# Mutational analysis of a minibinder designed against a Chloroflexota ferredoxin family protein

The target was a ferredoxin family protein from Chloroflexota.

Target sequence: MSARDDVLPGLEEKYQLYLGIPRHLIPWHPTIDPEKCVGCKECIKFCHDTVYAYDKDKRKVYVANPWHCQVYCQSCTHACNKDAITFPDRREVKARIRELRAQYPPA

Starting minibinder sequence: QRMLRMSERMIRRLRAQGKSPKEIAAAMAREGFPHHVVSVAENFEAEDDDEEVILAVADVVRRHLQ

All structures and outcomes below were computed, and none was measured by experiment.

1. The first candidate carried p.His36Gln/p.His64Asn. His36, in binder helix 3, lay against target Gln70, while His64, in helix 4, had no lasting partner. Predicted binding was stronger, and the candidate became the parent. Gln36 reached target Cys73 as well as Gln70, and Asn64 hydrogen-bonded to Gln70, suggesting that amides suited this polar patch. Binder Arg63 also shifted toward the backbone of target Lys14 and Leu17.

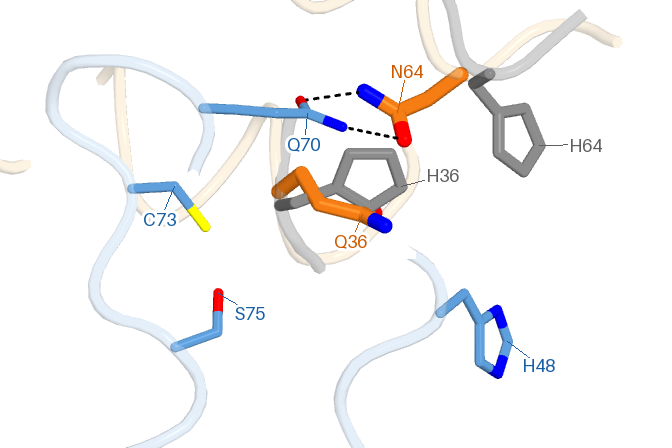
Close-up of p.His36Gln/p.His64Asn, with old side chains in gray, new ones in orange and target His48, Gln70, Cys73 and Ser75 in blue. Dashes in these pictures mark polar contacts in a single prediction; the discussion ignores those that don't recur across predictions.

2. In p.Ser39Gly/p.Phe44Tyr/p.Leu55Phe, the replaced Ser39 of helix 3 had hydrogen-bonded to the backbone of target Gln74 and Ser75. Loop residue Phe44 had rested on target Tyr72, and Leu55 had grazed target Leu19. The result was a large predicted loss, with no reliable placement of the binder. Glycine removed the serine hydroxyl and may have loosened the helix, although the larger aromatic side chains could also have been responsible.

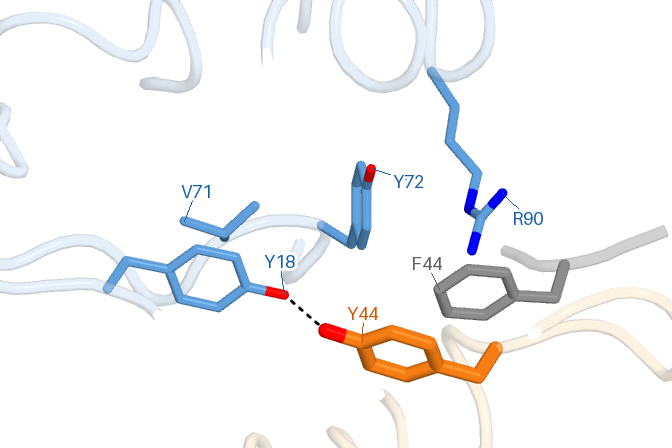
The p.Phe44Tyr site with target Tyr18, Val71, Tyr72 and Arg90.

3. Next came p.Asp48Glu/p.Glu52Ile/p.Asp59Tyr. In the parent, Asp48 formed salt bridges with target Arg90 and Lys94, Glu52 paired with Lys94, and Asp59 lay against target Tyr18 and Leu19. Computed binding went down sharply, and the position of the binder became uncertain. Removing one acid and lengthening another may have spoiled the match to the target's basic residues.

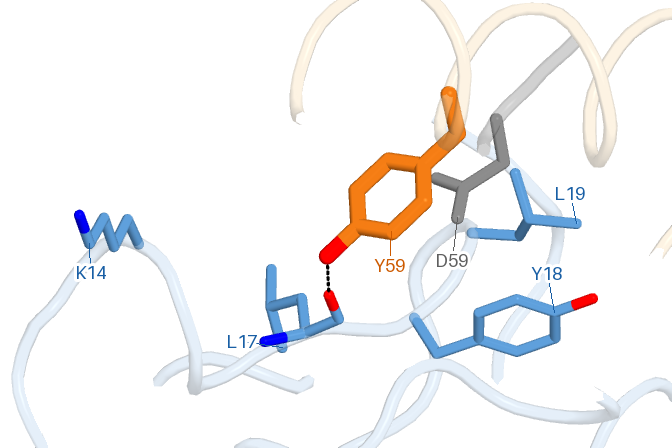
The p.Asp59Tyr site beside target Lys14, Leu17, Tyr18 and Leu19.

4. The mutations p.Asp48Glu/p.Glu52Gly/p.Asn64Gln altered the same acids facing target Lys94, along with the asparagine bonded to target Gln70. Predicted affinity was much lower, and no dependable complex emerged. The shared changes with candidate 3 pointed to the acidic pair, without showing which member mattered more.

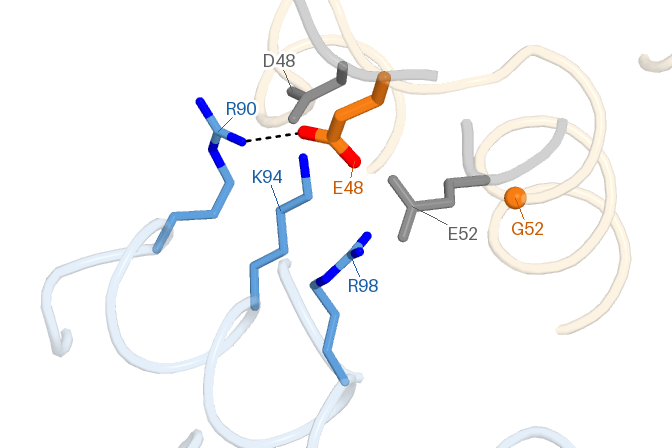
View of p.Asp48Glu/p.Glu52Gly with target Arg90, Lys94 and Arg98.

5. With p.Gln36Arg/p.Glu52Asp/p.Asn64Ala, both binder amides touching target Gln70 were replaced, and the acid paired with target Lys94 was shortened. This combination was expected to hurt greatly, and its binding geometry was unresolved. Alanine could not supply the side-chain hydrogen bond of Asn64, arginine may have crowded the site, and aspartate may have fallen short of the lysine.

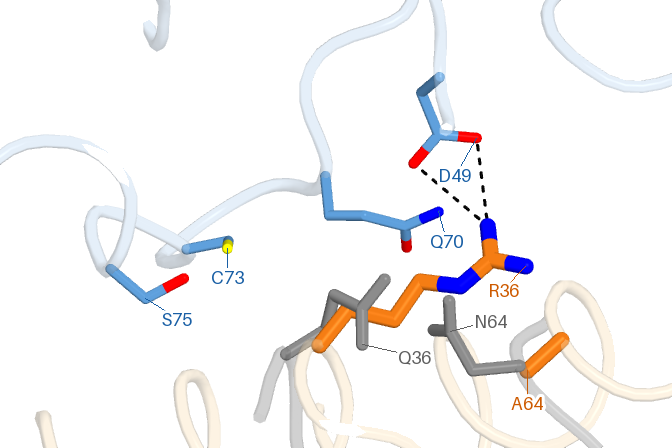
View of p.Gln36Arg/p.Asn64Ala with target Asp49, Gln70, Cys73 and Ser75.

6. Candidate 6 combined p.His35Pro/p.Ser39Asp/p.Asp59Glu. His35, in helix 3, had touched target Phe46 and hydrogen-bonded to Ser75. Ser39 had engaged target Cys73 through Ser75, and Asp59 had met Tyr18 and Leu19. Predicted binding was weaker. Pro35 only brushed Ser75, Glu59 had no stable partner, and Asp39 retained Ser75 alone. Aspartate normally cannot donate a side-chain hydrogen bond, so it was plausibly a poor substitute for serine against the target backbone.

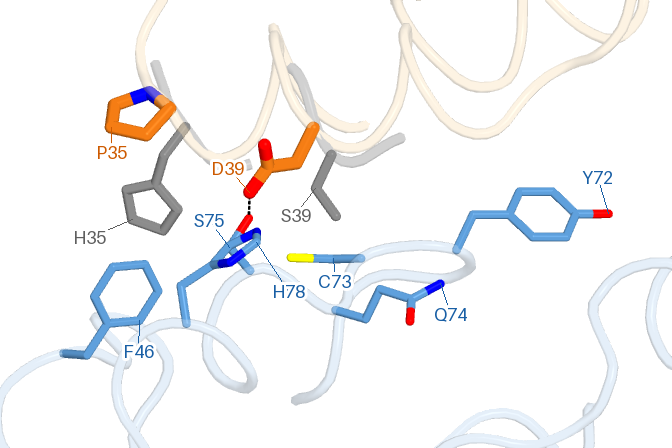
The p.His35Pro/p.Ser39Asp sites with target Phe46, Tyr72, Cys73, Gln74, Ser75 and His78.

7. Of the residues changed by p.Ala26Lys/p.Ala46Asp/p.Asp59Glu, only Asp59 had consistently touched the target, at Tyr18 and Leu19. Computed binding went down. Glu59 kept those neighbors, while Lys26 in helix 2 and Asp46 in the loop gained none, so the contacts did not explain the decline.

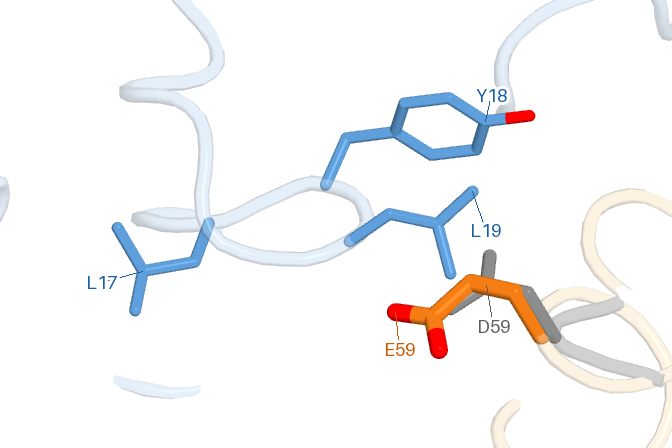
The p.Asp59Glu site near target Leu17, Tyr18 and Leu19.

8. The set p.His35Pro/p.Asp59Glu/p.Val60Ala replaced the histidine at target Phe46 and Ser75, the aspartate at Tyr18 and Leu19, and a helix 4 valine that skimmed Gln70. It gave a predicted gain and became the parent. Pro35 and Ala60 touched the target only lightly, and Glu59 held the aspartate's contacts. Binder Asn43 and Phe44 now engaged target Lys94, and Asp48 exchanged Arg90 for Arg98. The smaller Ala60, absent from candidate 6, may have let the binder settle differently, but it was never tested alone.

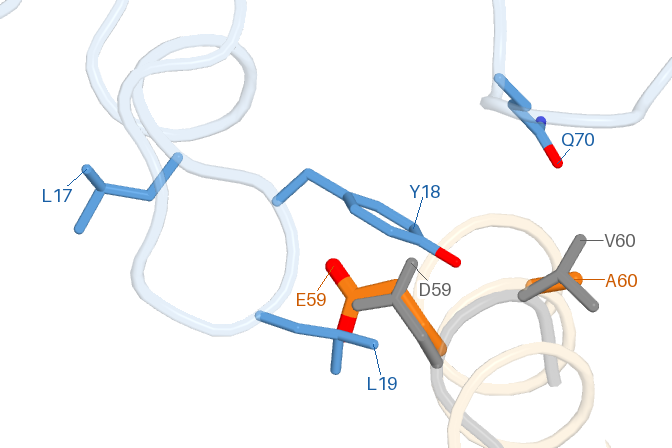
View of p.Asp59Glu/p.Val60Ala with target Leu17, Tyr18, Leu19 and Gln70.

9. Tyrosines replaced charged residues in p.Glu45Tyr/p.Arg63Tyr. Loop residue Glu45 had paired with target Arg90. In this parent, Arg63 of helix 4 touched target Tyr15 and Gln70, paired with Asp49 and bonded to the His68 backbone. Predicted affinity was lower. Tyr45 lay against Arg90 and Arg91, and Tyr63 kept the arginine's neighbors and added Lys14. Neither could form a salt bridge, suggesting that aromatic packing did not compensate for lost charge pairing.

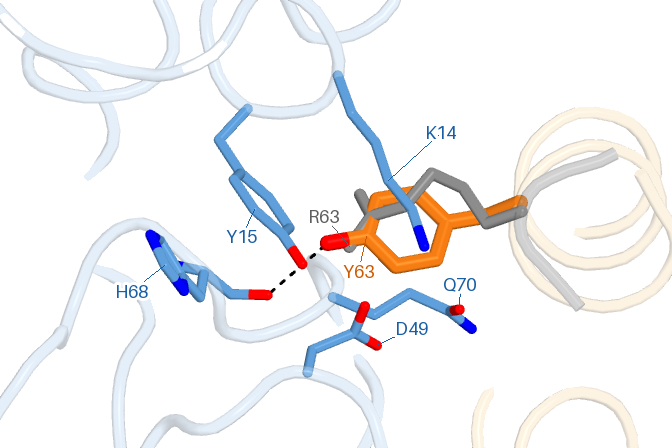
The p.Arg63Tyr site among target Lys14, Tyr15, Asp49, His68 and Gln70.

10. The loop mutations p.Lys19Ser/p.Glu45Asp/p.Glu47Asp shortened the acid paired with target Arg90 and changed two residues without regular target contacts. Predicted binding was essentially unchanged, and the parent was retained. Asp45 formed salt bridges with target Arg90 and Arg91, so either acid length appeared acceptable there.

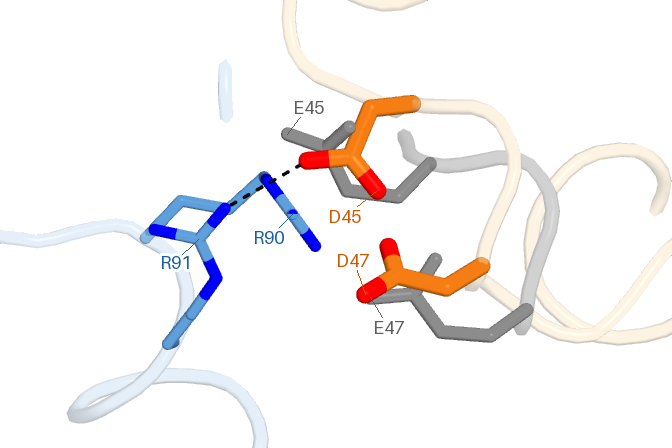
View of p.Glu45Asp/p.Glu47Asp with target Arg90 and Arg91.

11. Candidate 11 introduced p.Val40Ile/p.Glu52Ile/p.Arg63Ala. Val40, in helix 3, had sat against target Tyr72 and Cys73, while Glu52 and Arg63 had paired with target Arg98 and Asp49, respectively. The outcome was a predicted loss. Ile40 additionally reached Gln70, but Ile52 merely grazed Leu19, and Ala63 kept only a faint contact with Gln70. The missing salt bridges were a likely cause, although the bulkier Ile40 may have contributed, since binder Ser39 lost its hold on target Cys73.

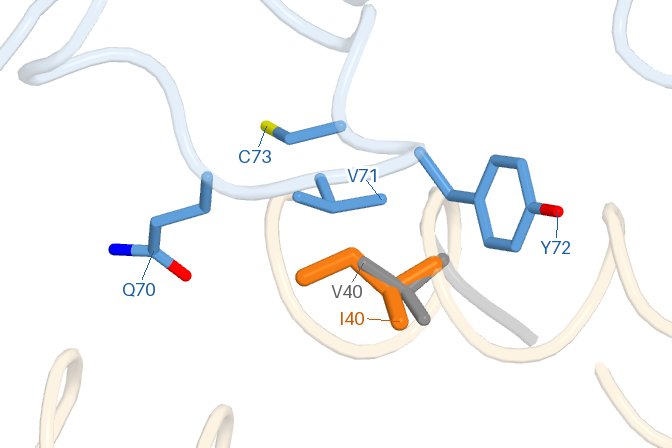
The p.Val40Ile site against target Gln70, Val71, Tyr72 and Cys73.

12. In p.Asn43Asp/p.Ala56Ser/p.Arg63His, the original Asn43 of helix 3 had hydrogen-bonded to the backbone of target Tyr72. Ala56 had lightly touched target Tyr18, Leu19 and Tyr72, and Arg63 had paired with target Asp49. Computed binding fell steeply, leaving no trustworthy model of the complex. Aspartate lacked the amide donor, serine brought polarity to a hydrophobic patch, and histidine was shorter than arginine and mostly neutral. Any of these could have mattered.

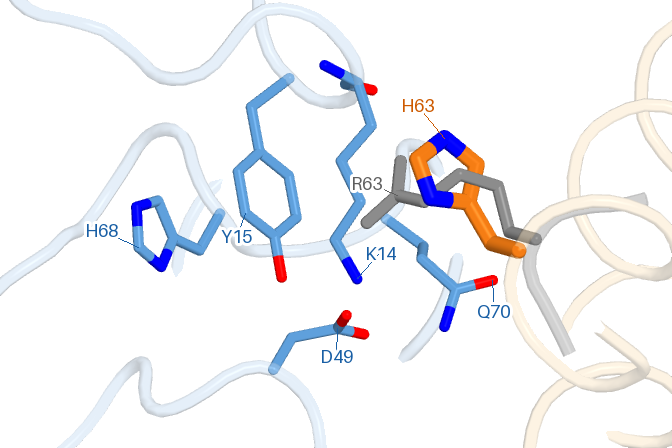
The p.Arg63His site among target Lys14, Tyr15, Asp49, His68 and Gln70.

13. The combination p.Ser39Thr/p.Phe44His/p.Glu59Tyr altered the serine bonded to target Gln74 and Ser75, the phenylalanine against Tyr72 and Lys94, and the glutamate beside Tyr18 and Leu19. Predicted binding was far weaker, and the binder could not be placed with confidence. Threonine's extra methyl group may have crowded the target backbone, while histidine offered a more polar ring. Tyr59 had also accompanied the large loss in candidate 3.

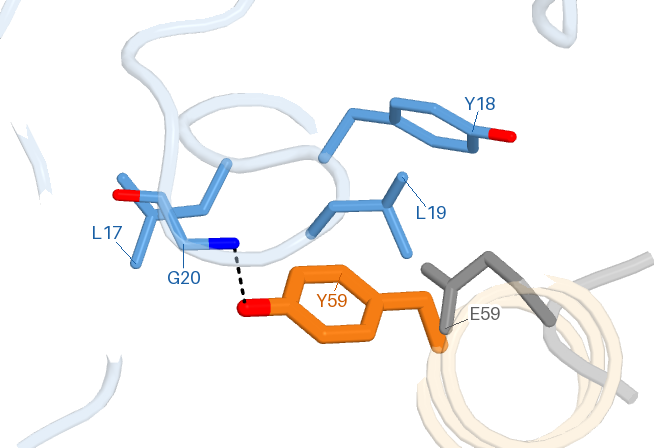
The p.Glu59Tyr site beside target Leu17, Tyr18, Leu19 and Gly20.

14. Among the residues replaced in p.Arg30Lys/p.Glu45Asp/p.Asp49Pro, only Glu45 had a steady partner, target Arg90. Binder Arg30 lay in helix 2, and binder Asp49 in the loop before helix 4. Predicted affinity was much higher, and this candidate became the parent. Asp45 kept the salt bridge, Pro49 brushed target Arg98, and Lys30 made no lasting contact. Binder Asn43 regained a hydrogen bond to target Gln74, and Ala56 settled against Tyr72. Since Asp45 had appeared in the neutral candidate 10, stiffening of the loop by proline was a plausible, though unisolated, explanation.

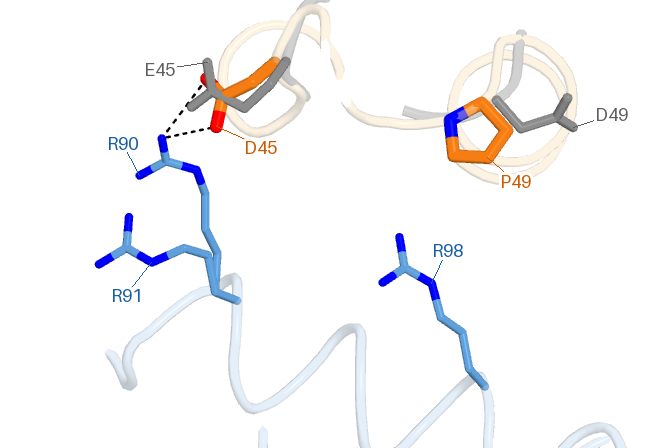
View of p.Glu45Asp/p.Asp49Pro with target Arg90, Arg91 and Arg98.

15. The mutations p.Glu47Asp/p.Asp50Pro/p.Val53Ile fell in the same loop and early helix 4, at residues with no persistent target contact. A large predicted loss followed. Asp47 paired with target Lys94, and binder Pro35 and Gln36 engaged target Phe46, but Val40 left Tyr72, and Asn43 and Phe44 lost contacts with Lys94. Pro50 and Ile53 stayed off the target, so they may have acted by reshaping the binder and shifting its position.

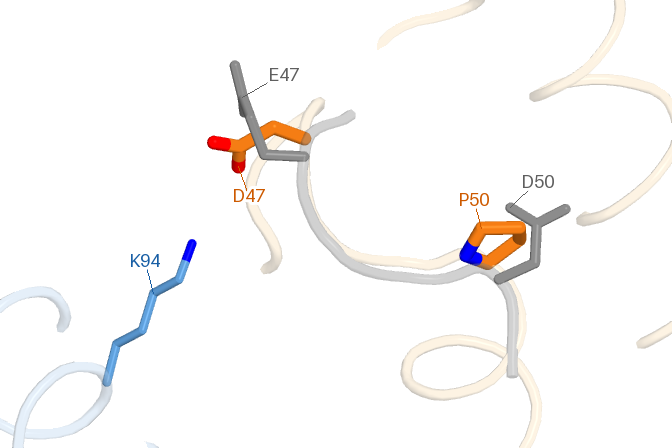
View of p.Glu47Asp/p.Asp50Pro with target Lys94, the old binder superimposed on the new pose.

16. Candidate 16, p.Gln1Gly/p.Ala16Lys/p.Met28Leu, changed the binder's N-terminus and helices 1 and 2, at positions with no sustained target contact. Computed binding stayed about level, and the parent was kept. The new residues also remained off the interface, consistent with their having little effect.

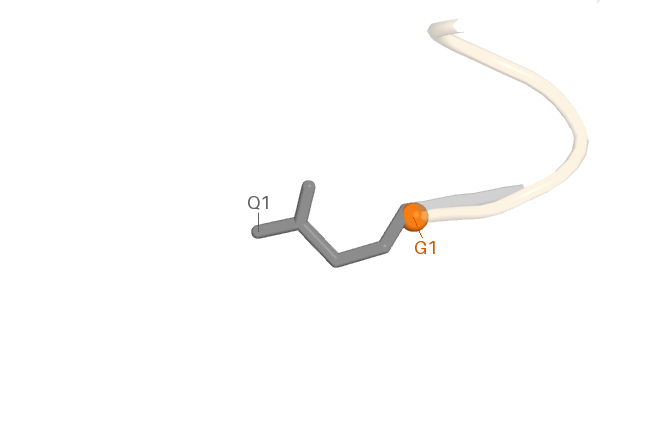
The p.Gln1Gly site, with no target residue near enough to be drawn.

17. In p.Gln36Glu/p.Glu52Trp/p.Glu59Asp, the parent's Gln36 had touched target Cys73, Glu52 had paired with Arg98, and Glu59 had lain against Tyr18 and Leu19. The changes were expected to hurt severely, and no convincing binding mode was found. Asp59 had been tolerated in earlier parents, so suspicion fell more on the new charge at position 36 and the bulky, uncharged Trp52.

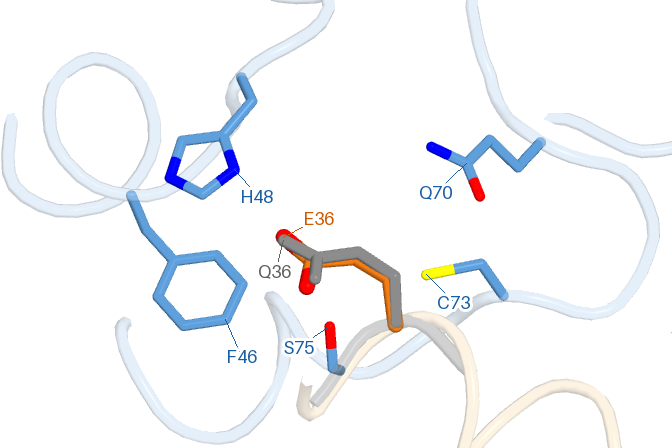
The p.Gln36Glu site with target Phe46, His48, Gln70, Cys73 and Ser75.

Candidate 14 was the best design overall, combining the mutations of candidates 1, 8 and 14. Its interface was modelled with confidence, and its predicted binding was far stronger than that of the starting design.

Final minibinder sequence: QRMLRMSERMIRRLRAQGKSPKEIAAAMAKEGFPPQVVSVAENFDAEDPDEEVILAVAEAVRRNLQ

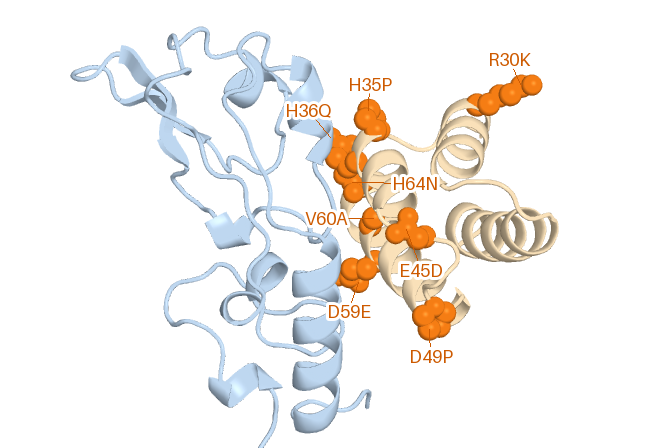
The final complex, with the target in pale blue, the binder in pale orange and side chains differing from the start as orange spheres.

The predictions favored a close, largely uncharged fit to the target loop and adjoining residues from Gln70 to Ser75. Binder Ser39 and Asn43 supplied compact hydrogen-bonding groups for its backbone, while Val40, Phe44 and Ala56 provided nonpolar packing around Tyr72. The amides Gln36 and Asn64 met target Cys73 and Gln70, and a small residue at binder position 60 accompanied a predicted gain.

Around this center, the predictions favored complementary charges. Acids at binder positions 45, 48 and 52 faced target Arg90, Lys94 and Arg98, with either length tolerated at 45, aspartate retained at 48 and glutamate at 52. Arg63 paired with target Asp49, Glu59 lay along target Tyr18 and Leu19, and proline at binder position 49 may have steadied the acidic loop.

The changes to avoid, on these predictions, were replacing Ser39, Asn43, Phe44, Asp48, Glu52 or Arg63, charging position 36, adding large aromatic side chains at the interface, and placing a further proline at position 50. Because every candidate carried several mutations, these preferences remained inferences from combinations.